# Fitting a minibinder to the endoribonuclease YbeY

The site on YbeY from an Omnitrophica bacterium posed a problem of mixed chemistry. Leucines and aromatic rings lay among acidic and basic side chains, so a binder had to cover greasy surface while accommodating nearby charges of both signs.

Target sequence: MKIEITNRQKIKRVNLKQLRRYLTKTARLLSISGKKISLLLCDNKLITDLNQRYFKKARPTDVIAFNLSDCFDPDYLGEVVVSVEEAVKVSGQLDLPWQEELLLYCVHGVLHLLGYDDRSKIKRAAMEKKQLQIMRVIK

Starting minibinder, 83 residues: MNSLSLEQLVKTLIALYLLLQELNDEELSPEKEIFKNLLKKNSSGDDPFDFDPDKASKKDQKQYQKLFRKFKKRYRKVIRRQQ

Co-folded model of the target and the binder:
């Protein structure tokens, strides 16, 4: 999978090569190795503004996925926006590595681009199970 | 192929606009101005980003489609340059 990463945050030094390796493994597991995505690493300011305008919720969130596929770029699935700031905050509360939390947000965003849905309890549980399966294999 | 509802198309277009602003991209200034005026025309209140699909004419819908293609193409070009 081709992963175009834009880093627009200074909260942590993210190992972009490692992140690309993990997401390439994710793509193999999901049978999307021939697809393209873009990934934006940001802070809570940007992701809150996007969350407000897209979902009408004025609060930080961890990840937003935008389906941008069309017939003129058929291999491009879309954009995943993740907050490194939120990953650090949540991982600190759980006493876990922030790099793992960030990777989980990226995997979650990819599943959303593939049409996974977390609007109901049943769908949310299925998506979480899929995320954990992927995380266990790619690490 | 492009099966987005008008509401979804405009929401995604708002996201592309905000992403371009985050990247300090100065291209498409006339298109950005057209987009802001169109949103103001089609908003239901004081927030121009509170899009009301019932206010959008068929002509407005075609304008949103053109802007979406231009903003997406520009955004993709900007992020490719940063690789």
């Amino acid at each position: 999978m081709k992963i175009e990463i834009t880093n627009r945050q200074k909260i942590k030094r993210v190992n972009l090569k490692q992140l690309r390796r993990y997401l390439t493994k994710t793509a193999r597991l999901l049978s999307i190795s021939g697809k393209k995505i873009s990934l934006l690493l940001c802070d809570n300011k940007l992701i809150t503004d996007l969350n407000q305008r897209y979902f009408k919720k004025a609060r930080p969130t961890d990840v937003i996925a935008f389906n941008l596929s069309d017939c003129f770029d058929p291999d491009y699935l879309g954009e995943v926006v993740v907050s490194v700031e939120e990953a650090v905050k949540v991982s600190g509360q759980l006493d876990l590595p922030w790099q793992e939390e960030l990777l989980l947000y990226c995997v979650h965003g990819v599943l959303h681009l593939l049409g996974y849905d977390d609007r109901s309890k049943i769908k949310r549980a299925a998506m979480e199970k899929k995320q954990l399966q992927i995380m266990r294999v790619i690490k | 192929m492009n099966s987005l509802s008008l509401e979804q198309l405009v929401k995604t277009l708002i996201a592309l606009y905000l992403l371009l602003q985050e990247l300090n991209d100065e291209e498409l200034s006339p298109e950005k101005e057209i987009f802001k005026n169109l949103l103001k025309k089609n908003s239901s209140g004081d927030d121009p980003f509170d899009f009301d699909p019932d206010k959008a004419s068929k002509k407005d819908q075609k304008q949103y489609q053109k802007l979406f293609r231009k903003f997406k193409k520009r955004y993709r070009k900007v992020i490719r340059r940063q690789q």

All structures and binding outcomes here came from computation, and none was measured. Each mutant was made from the template, meaning the best design up to that point, and compared with it. Changes always refer to the binder, whose first and third helices supplied most of the starting interface.

## p.Lys11Leu, p.Ile79Thr and p.Gln83Ser

Lys11, in helix 1, lay against target Tyr54, and Ile79, in helix 3, grazed target Glu4, Thr6 and Ser38. The terminal Gln83 rested on target Glu4 and hydrogen-bonded to Arg20 and the Ile5 backbone. Against the template, this mutant lost on predicted affinity. Leu11 still met Tyr54 and Thr79 remained peripheral, but Ser83 lacked glutamine's hydrogen bonds. Its shorter reach was a plausible cause, though the changes were not separated.

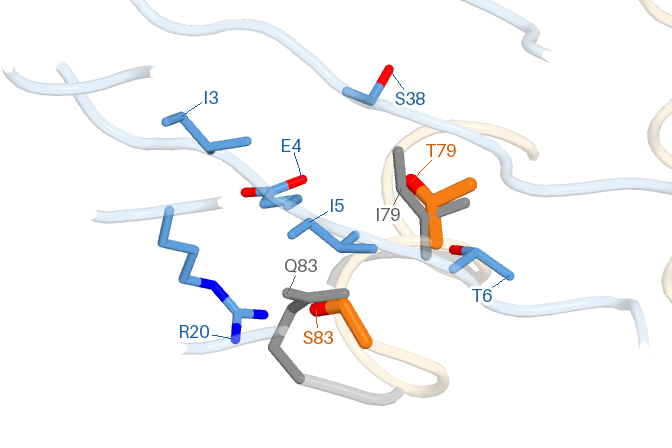
The p.Gln83Ser and p.Ile79Thr changes near target Glu4, Ile5, Thr6 and Arg20, with old side chains gray, new ones orange and target residues blue. Here and below, any dashes link polar atoms that lie close in one sampled model; the text goes by what most predictions agree on, which may be fewer bonds.

## p.Gln83Met

Here Gln83, the partner of target Ile5 and Arg20, was changed alone. With methionine, predicted binding weakened sharply, and the complex could not be modelled reliably. Methionine has similar length but no amide, suggesting that hydrogen bonding mattered here beyond simply filling space.

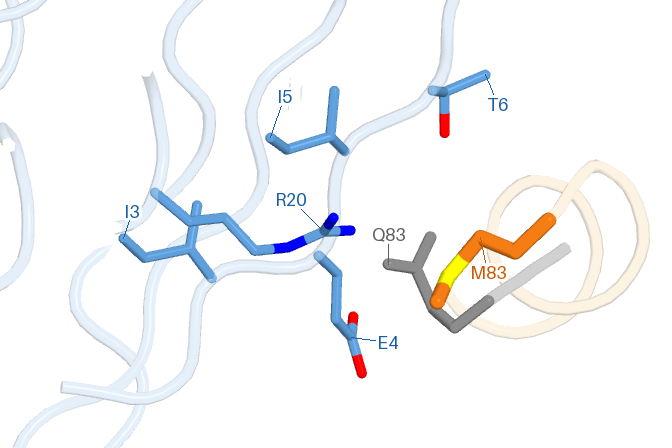
The p.Gln83Met change beside target Glu4, Ile5 and Arg20.

## p.Arg80Phe

Arg80, in helix 3, formed a salt bridge with target Glu4 while sitting near the like charge of target Lys36. With phenylalanine, the binder's modelled hold loosened. The ring lay against target Glu4, Lys36 and Tyr76, but the salt bridge disappeared. Binder Phe68 and Lys72 also lost contacts with target Leu68, and Lys72 with target Tyr76. The new packing apparently did not repay these losses.

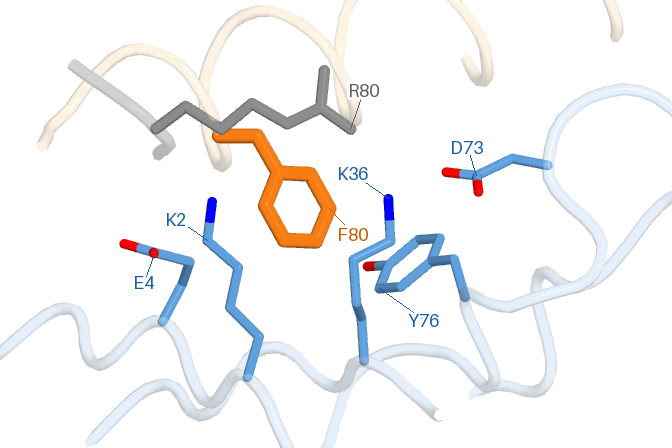
The p.Arg80Phe change among target Glu4, Lys36 and Tyr76.

## p.Leu18His, p.Leu23Asn and p.Gln83Arg

In helix 1, Leu18 covered target Leu50 and Arg53, and Leu23 leaned on target Arg8; Gln83 bonded to target Ile5 and Arg20. Of mutant and template, the mutant was predicted to bind far more weakly. Its placement was uncertain. Making Leu18 polar could have hurt, as could bringing a positive charge toward Arg20.

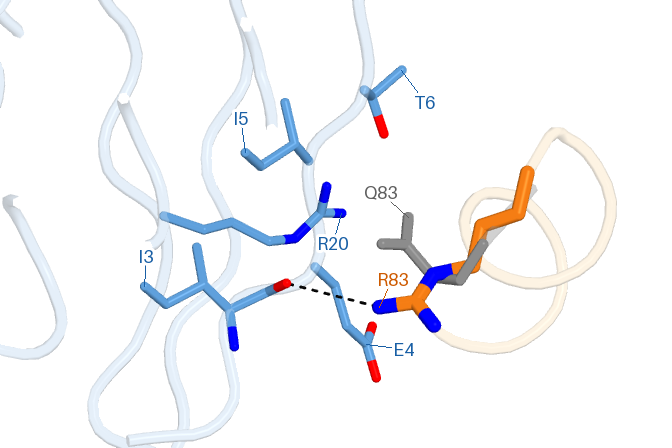
The p.Gln83Arg change near target Glu4, Ile5 and Arg20.

## p.Gln8Asn, p.Lys11Arg and p.Lys72Arg

Gln8 hydrogen-bonded to target Tyr54, which Lys11 also touched. Lys72, in helix 3, contacted target Leu68 and Tyr76, bonded to the Leu68 backbone and paired with Asp70. With these swaps, the mutant was expected to bind about as well as the template, which was retained. Asn8 lost steady contact, while Arg11 stayed on Tyr54 near the like-charged target Lys56. Arg72 kept the backbone bond and paired with both target Asp70 and Asp73, although packing against Leu68 was lost. Gains and losses may have cancelled.

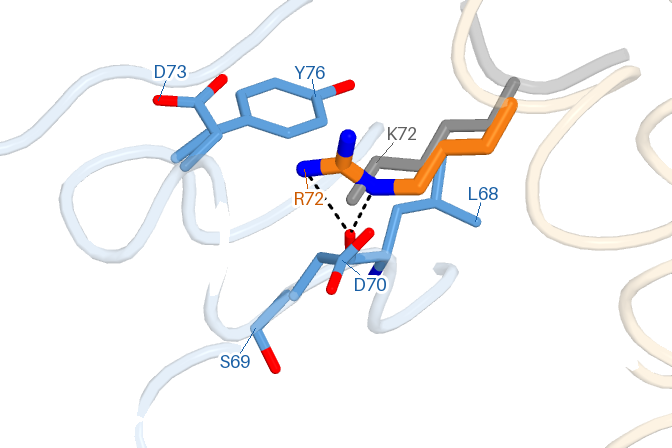
The p.Lys72Arg change beside target Leu68, Asp70, Asp73 and Tyr76.

## p.Leu19Lys, p.Phe49Asp and p.Arg76Asn

Leu19, in helix 1, lightly touched target Leu40, Leu50, Glu79 and Val81. The binder's loop residue Phe49 rested on target Arg53. Its Arg76, in helix 3, paired with target Glu4 and Asp73 and lay against target Tyr76, near Lys36. The prediction came out far worse than the template's, without a dependable binding geometry. Putting charge into largely greasy surroundings, removing a ring and deleting salt bridges were all possible causes.

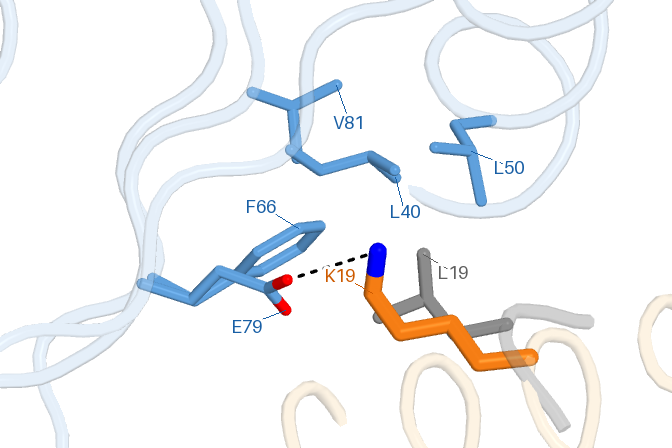
The p.Leu19Lys change among target Leu40, Leu50, Phe66, Glu79 and Val81.

## p.Ile14Lys, p.Phe49Ile and p.Tyr75Phe

Ile14, in helix 1, brushed target Arg53, the partner of binder Phe49. Tyr75, in helix 3, lay against target Glu79 and hydrogen-bonded to it. This mutant lost heavily to the template on computed affinity, and its docking was unresolved. Phenylalanine lacks the hydroxyl needed for that bond, and Lys14 may have repelled Arg53, but neither effect was isolated.

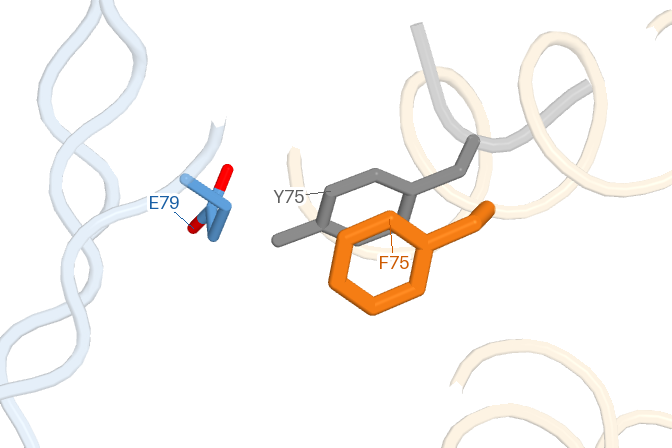
The p.Tyr75Phe change opposite target Glu79.

## p.Arg80Trp and p.Gln82Glu

Arg80 paired with target Glu4, and Gln82, near the end of helix 3, just reached target Thr6. With both changed, predicted binding weakened, and no trustworthy arrangement emerged. Like phenylalanine, tryptophan could not supply the salt bridge, while Glu82 added negative charge in the vicinity of Glu4. Either might have contributed.

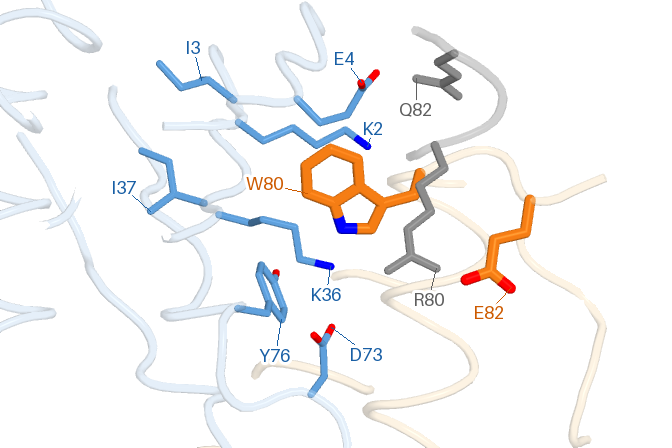
The p.Arg80Trp and p.Gln82Glu changes near target Glu4, Lys36 and Tyr76.

## p.Tyr75Ile and p.Gln83Glu

Tyr75 hydrogen-bonded to target Glu79, and Gln83 to target Ile5 and Arg20. With these changes, the predicted grip loosened greatly, leaving the binder's position in doubt. Isoleucine removed both ring and hydroxyl. Glutamate might have suited Arg20, but it lacked the amide's hydrogen-bond donor and would have sat beside the acidic target Glu4.

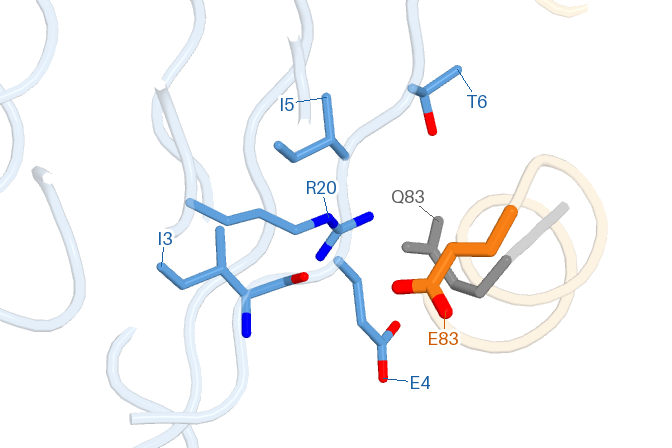
The p.Gln83Glu change beside target Glu4, Ile5 and Arg20.

## p.Arg76Phe

Binder Arg76 bridged target Glu4 and Asp73 and rested against target Tyr76, with Lys36 close by. Compared with the template, the mutant was modelled as the weaker binder. Its contacts could not be assigned with confidence. The acidic partners probably made a positive charge worthwhile here despite Lys36, a reading that also fitted the earlier asparagine mutant.

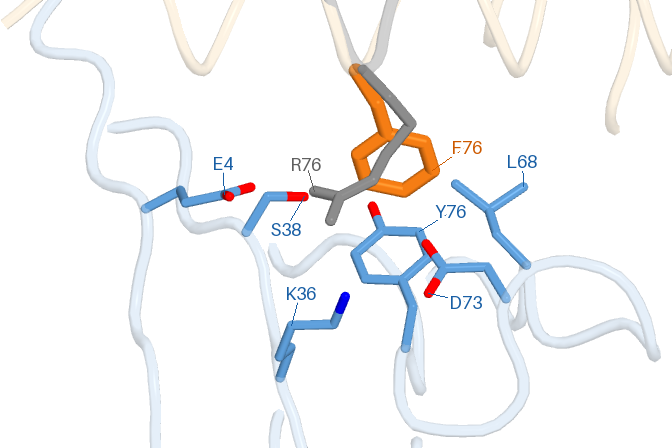
The p.Arg76Phe change, overlaid on the template's pose, near target Glu4, Lys36, Asp73 and Tyr76.

## p.Leu18Asn and p.Phe49Leu

Binder Leu18 and Phe49 both lay against target Arg53, and Leu18 also covered target Leu50. Swapping in asparagine and leucine gave a much weaker predicted binder with no settled orientation. Asparagine would cover Leu50 poorly, and leucine offers arginine no aromatic face, so both changes may have eroded the same patch.

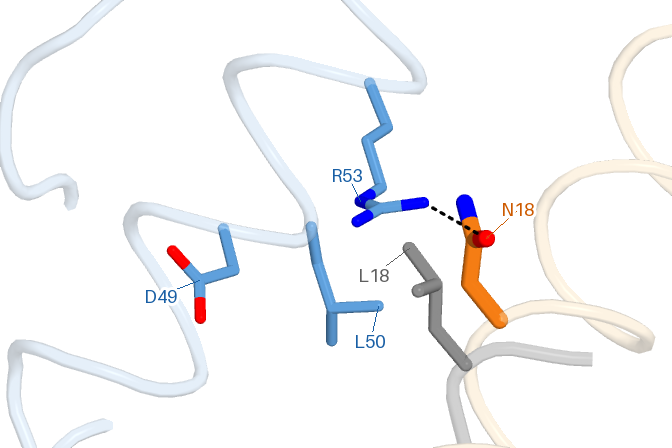
The p.Leu18Asn change facing target Asp49, Leu50 and Arg53.

## p.Lys11Arg and p.Gln82Leu

Lys11 rested on target Tyr54, and Gln82 skimmed target Thr6. The prediction came out better, and this mutant became the template. Arg11 kept Tyr54, hydrogen-bonded to the target's Arg53 backbone and touched Lys56 despite their like charges. Leu82 remained marginal, while binder Ile79 settled against target Glu4. The added bond could have helped, but Arg11 had also appeared in the mutant that tied, so it could not take sole credit.

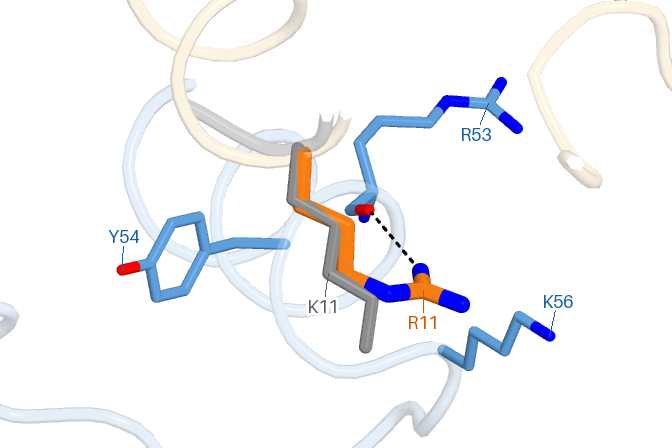
The p.Lys11Arg change beside target Arg53, Tyr54 and Lys56.

## p.Glu22Lys and p.Arg80Met

Glu22, in helix 1, touched target Leu46 and held target Arg8 through a salt bridge and a backbone hydrogen bond. In this template, Arg80 only grazed target Glu4. The mutant lost badly on predicted affinity and could not be placed securely. Repulsion between Lys22 and Arg8 was a reasonable suspect, though the effect of Met80 remained unknown.

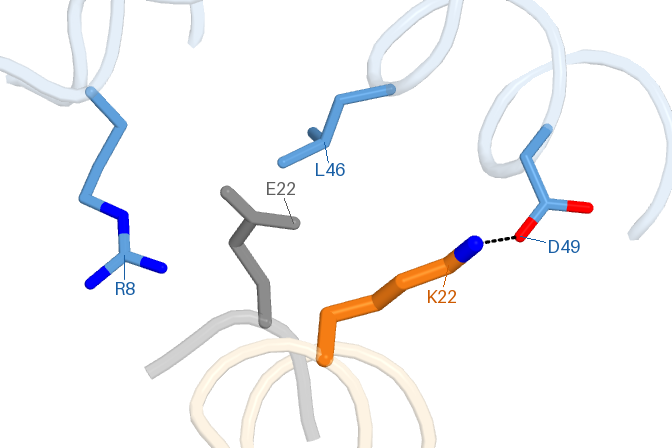
The p.Glu22Lys change near target Arg8, Leu46 and Asp49.

## p.Thr12Lys, p.Leu23His and p.Asn24Lys

Thr12, in helix 1, made glancing contact with target Tyr54 and Leu68. Leu23 leaned on target Arg8, which the loop residue Asn24 scarcely reached. With these changes, predicted binding improved, and all were carried into the next template. Lys12 hydrogen-bonded to target Asn67, including its backbone. His23 only brushed target Thr6, Arg8 and Glu79, and Lys24 had no lasting partner. Binder Arg11, Ile14 and Ala15 gained contacts with Tyr54, as Arg11 left target Lys56 and Ile14 left target Arg53. Lysine's reach and this reseating offered a likely explanation, although no change was tested alone.

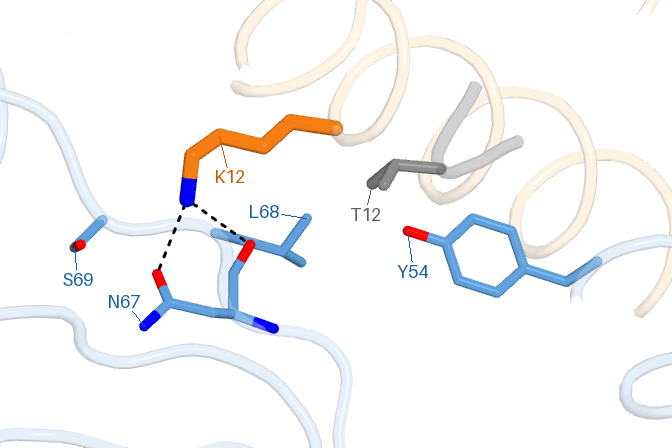
The p.Thr12Lys change near target Tyr54, Asn67 and Leu68.

## p.Leu19Val and p.Phe68Trp

Leu19 now sat against target Phe66 and Glu79, and binder Phe68, in helix 3, against target Asp70. With valine and tryptophan, the computed hold loosened severely, and the model gave no reliable interface. Valine is shorter and less favorable in helices, while tryptophan may have crowded the target's loop.

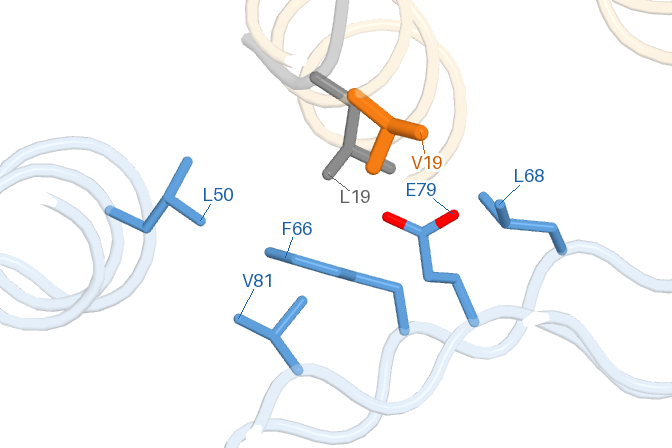
The p.Leu19Val change among target Leu50, Phe66, Leu68, Glu79 and Val81.

## p.Glu22Ile

In the current template, Glu22 kept its backbone hydrogen bond to target Arg8 but no longer formed the salt bridge. It lay against target Leu46 and Leu50, near the like-charged target Asp49. Set against the template, this mutant was predicted to bind tighter, and it took over that role. Ile22 preserved the backbone bond and leucine contacts while removing the repulsion. A neutral, greasy side chain seemed to suit a spot flanked by opposite charges, where lysine would have faced Arg8 instead.

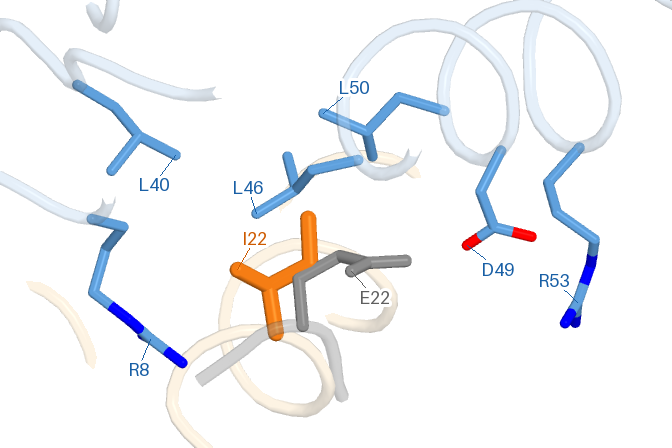
The p.Glu22Ile change among target Arg8, Leu46, Asp49 and Leu50.

## p.Ala15Phe, p.Leu18Asp and p.Phe49Tyr

Ala15, in helix 1, nestled against target Tyr54 and Phe66. Leu18 covered target Leu50, Arg53 and Tyr54, and binder Phe49 met Arg53. These swaps produced a far weaker predicted binder. Phe15 reached target Phe66, Glu79 and Val81, Asp18 formed a salt bridge with Arg53, and Tyr49 stayed on that arginine. However, positions 15 and 18 both left Tyr54, binder Arg11 and Lys12 lost hydrogen bonds, and Leu19 left Phe66. Added bulk and a charge against Leu50 may have unseated helix 1, outweighing the new contacts.

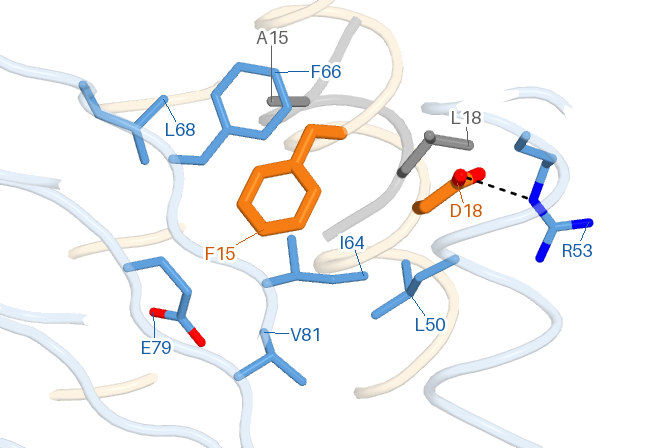
The p.Ala15Phe and p.Leu18Asp changes near target Leu50, Arg53, Phe66, Glu79 and Val81.

## The resulting design and what the site favors

The best design was the p.Glu22Ile mutant, which also carried p.Lys11Arg, p.Thr12Lys, p.Leu23His, p.Asn24Lys and p.Gln82Leu. It was predicted to bind far better than the starting design, with a confidently modelled interface.

Final sequence: MNSLSLEQLVRKLIALYLLLQIHKDEELSPEKEIFKNLLKKNSSGDDPFDFDPDKASKKDQKQYQKLFRKFKKRYRKVIRRLQ

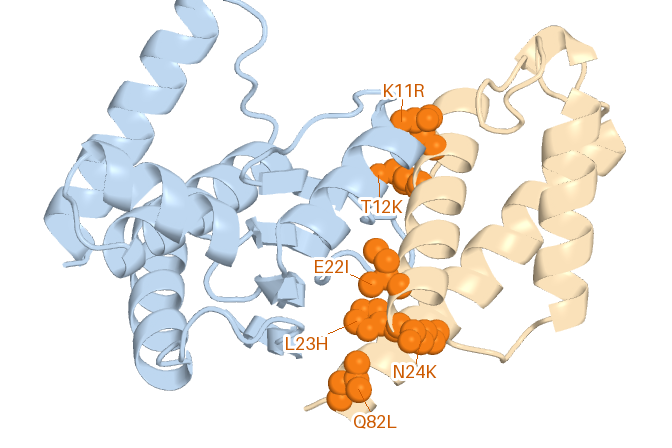
The whole final complex, with the target pale blue, the binder pale orange and side chains differing from the start as orange spheres.

The predictions favored a nonpolar face on helix 1, with binder Ile14, Ala15, Leu18, Leu19 and Ile22 covering target Leu46, Leu50, Tyr54 and Phe66. Beside it, long basic side chains at binder positions 11 and 12 hydrogen-bonded to target Tyr54 and Asn67, and binder Phe49 lay on target Arg53.

At the other end, they favored polar partners: binder Lys72 for target Asp70 and the Leu68 backbone, Tyr75 for target Glu79, Arg76 for target Glu4, and the Gln83 amide for the target's Ile5 backbone.

Single changes argued against phenylalanine at binder positions 76 and 80 and methionine at 83, and for isoleucine over glutamate at 22. Combined changes argued, less conclusively, for avoiding bulk at 15, polar residues at 18, charge or a shorter side chain at 19, and loss of the ring at 49 or the hydroxyl at 75.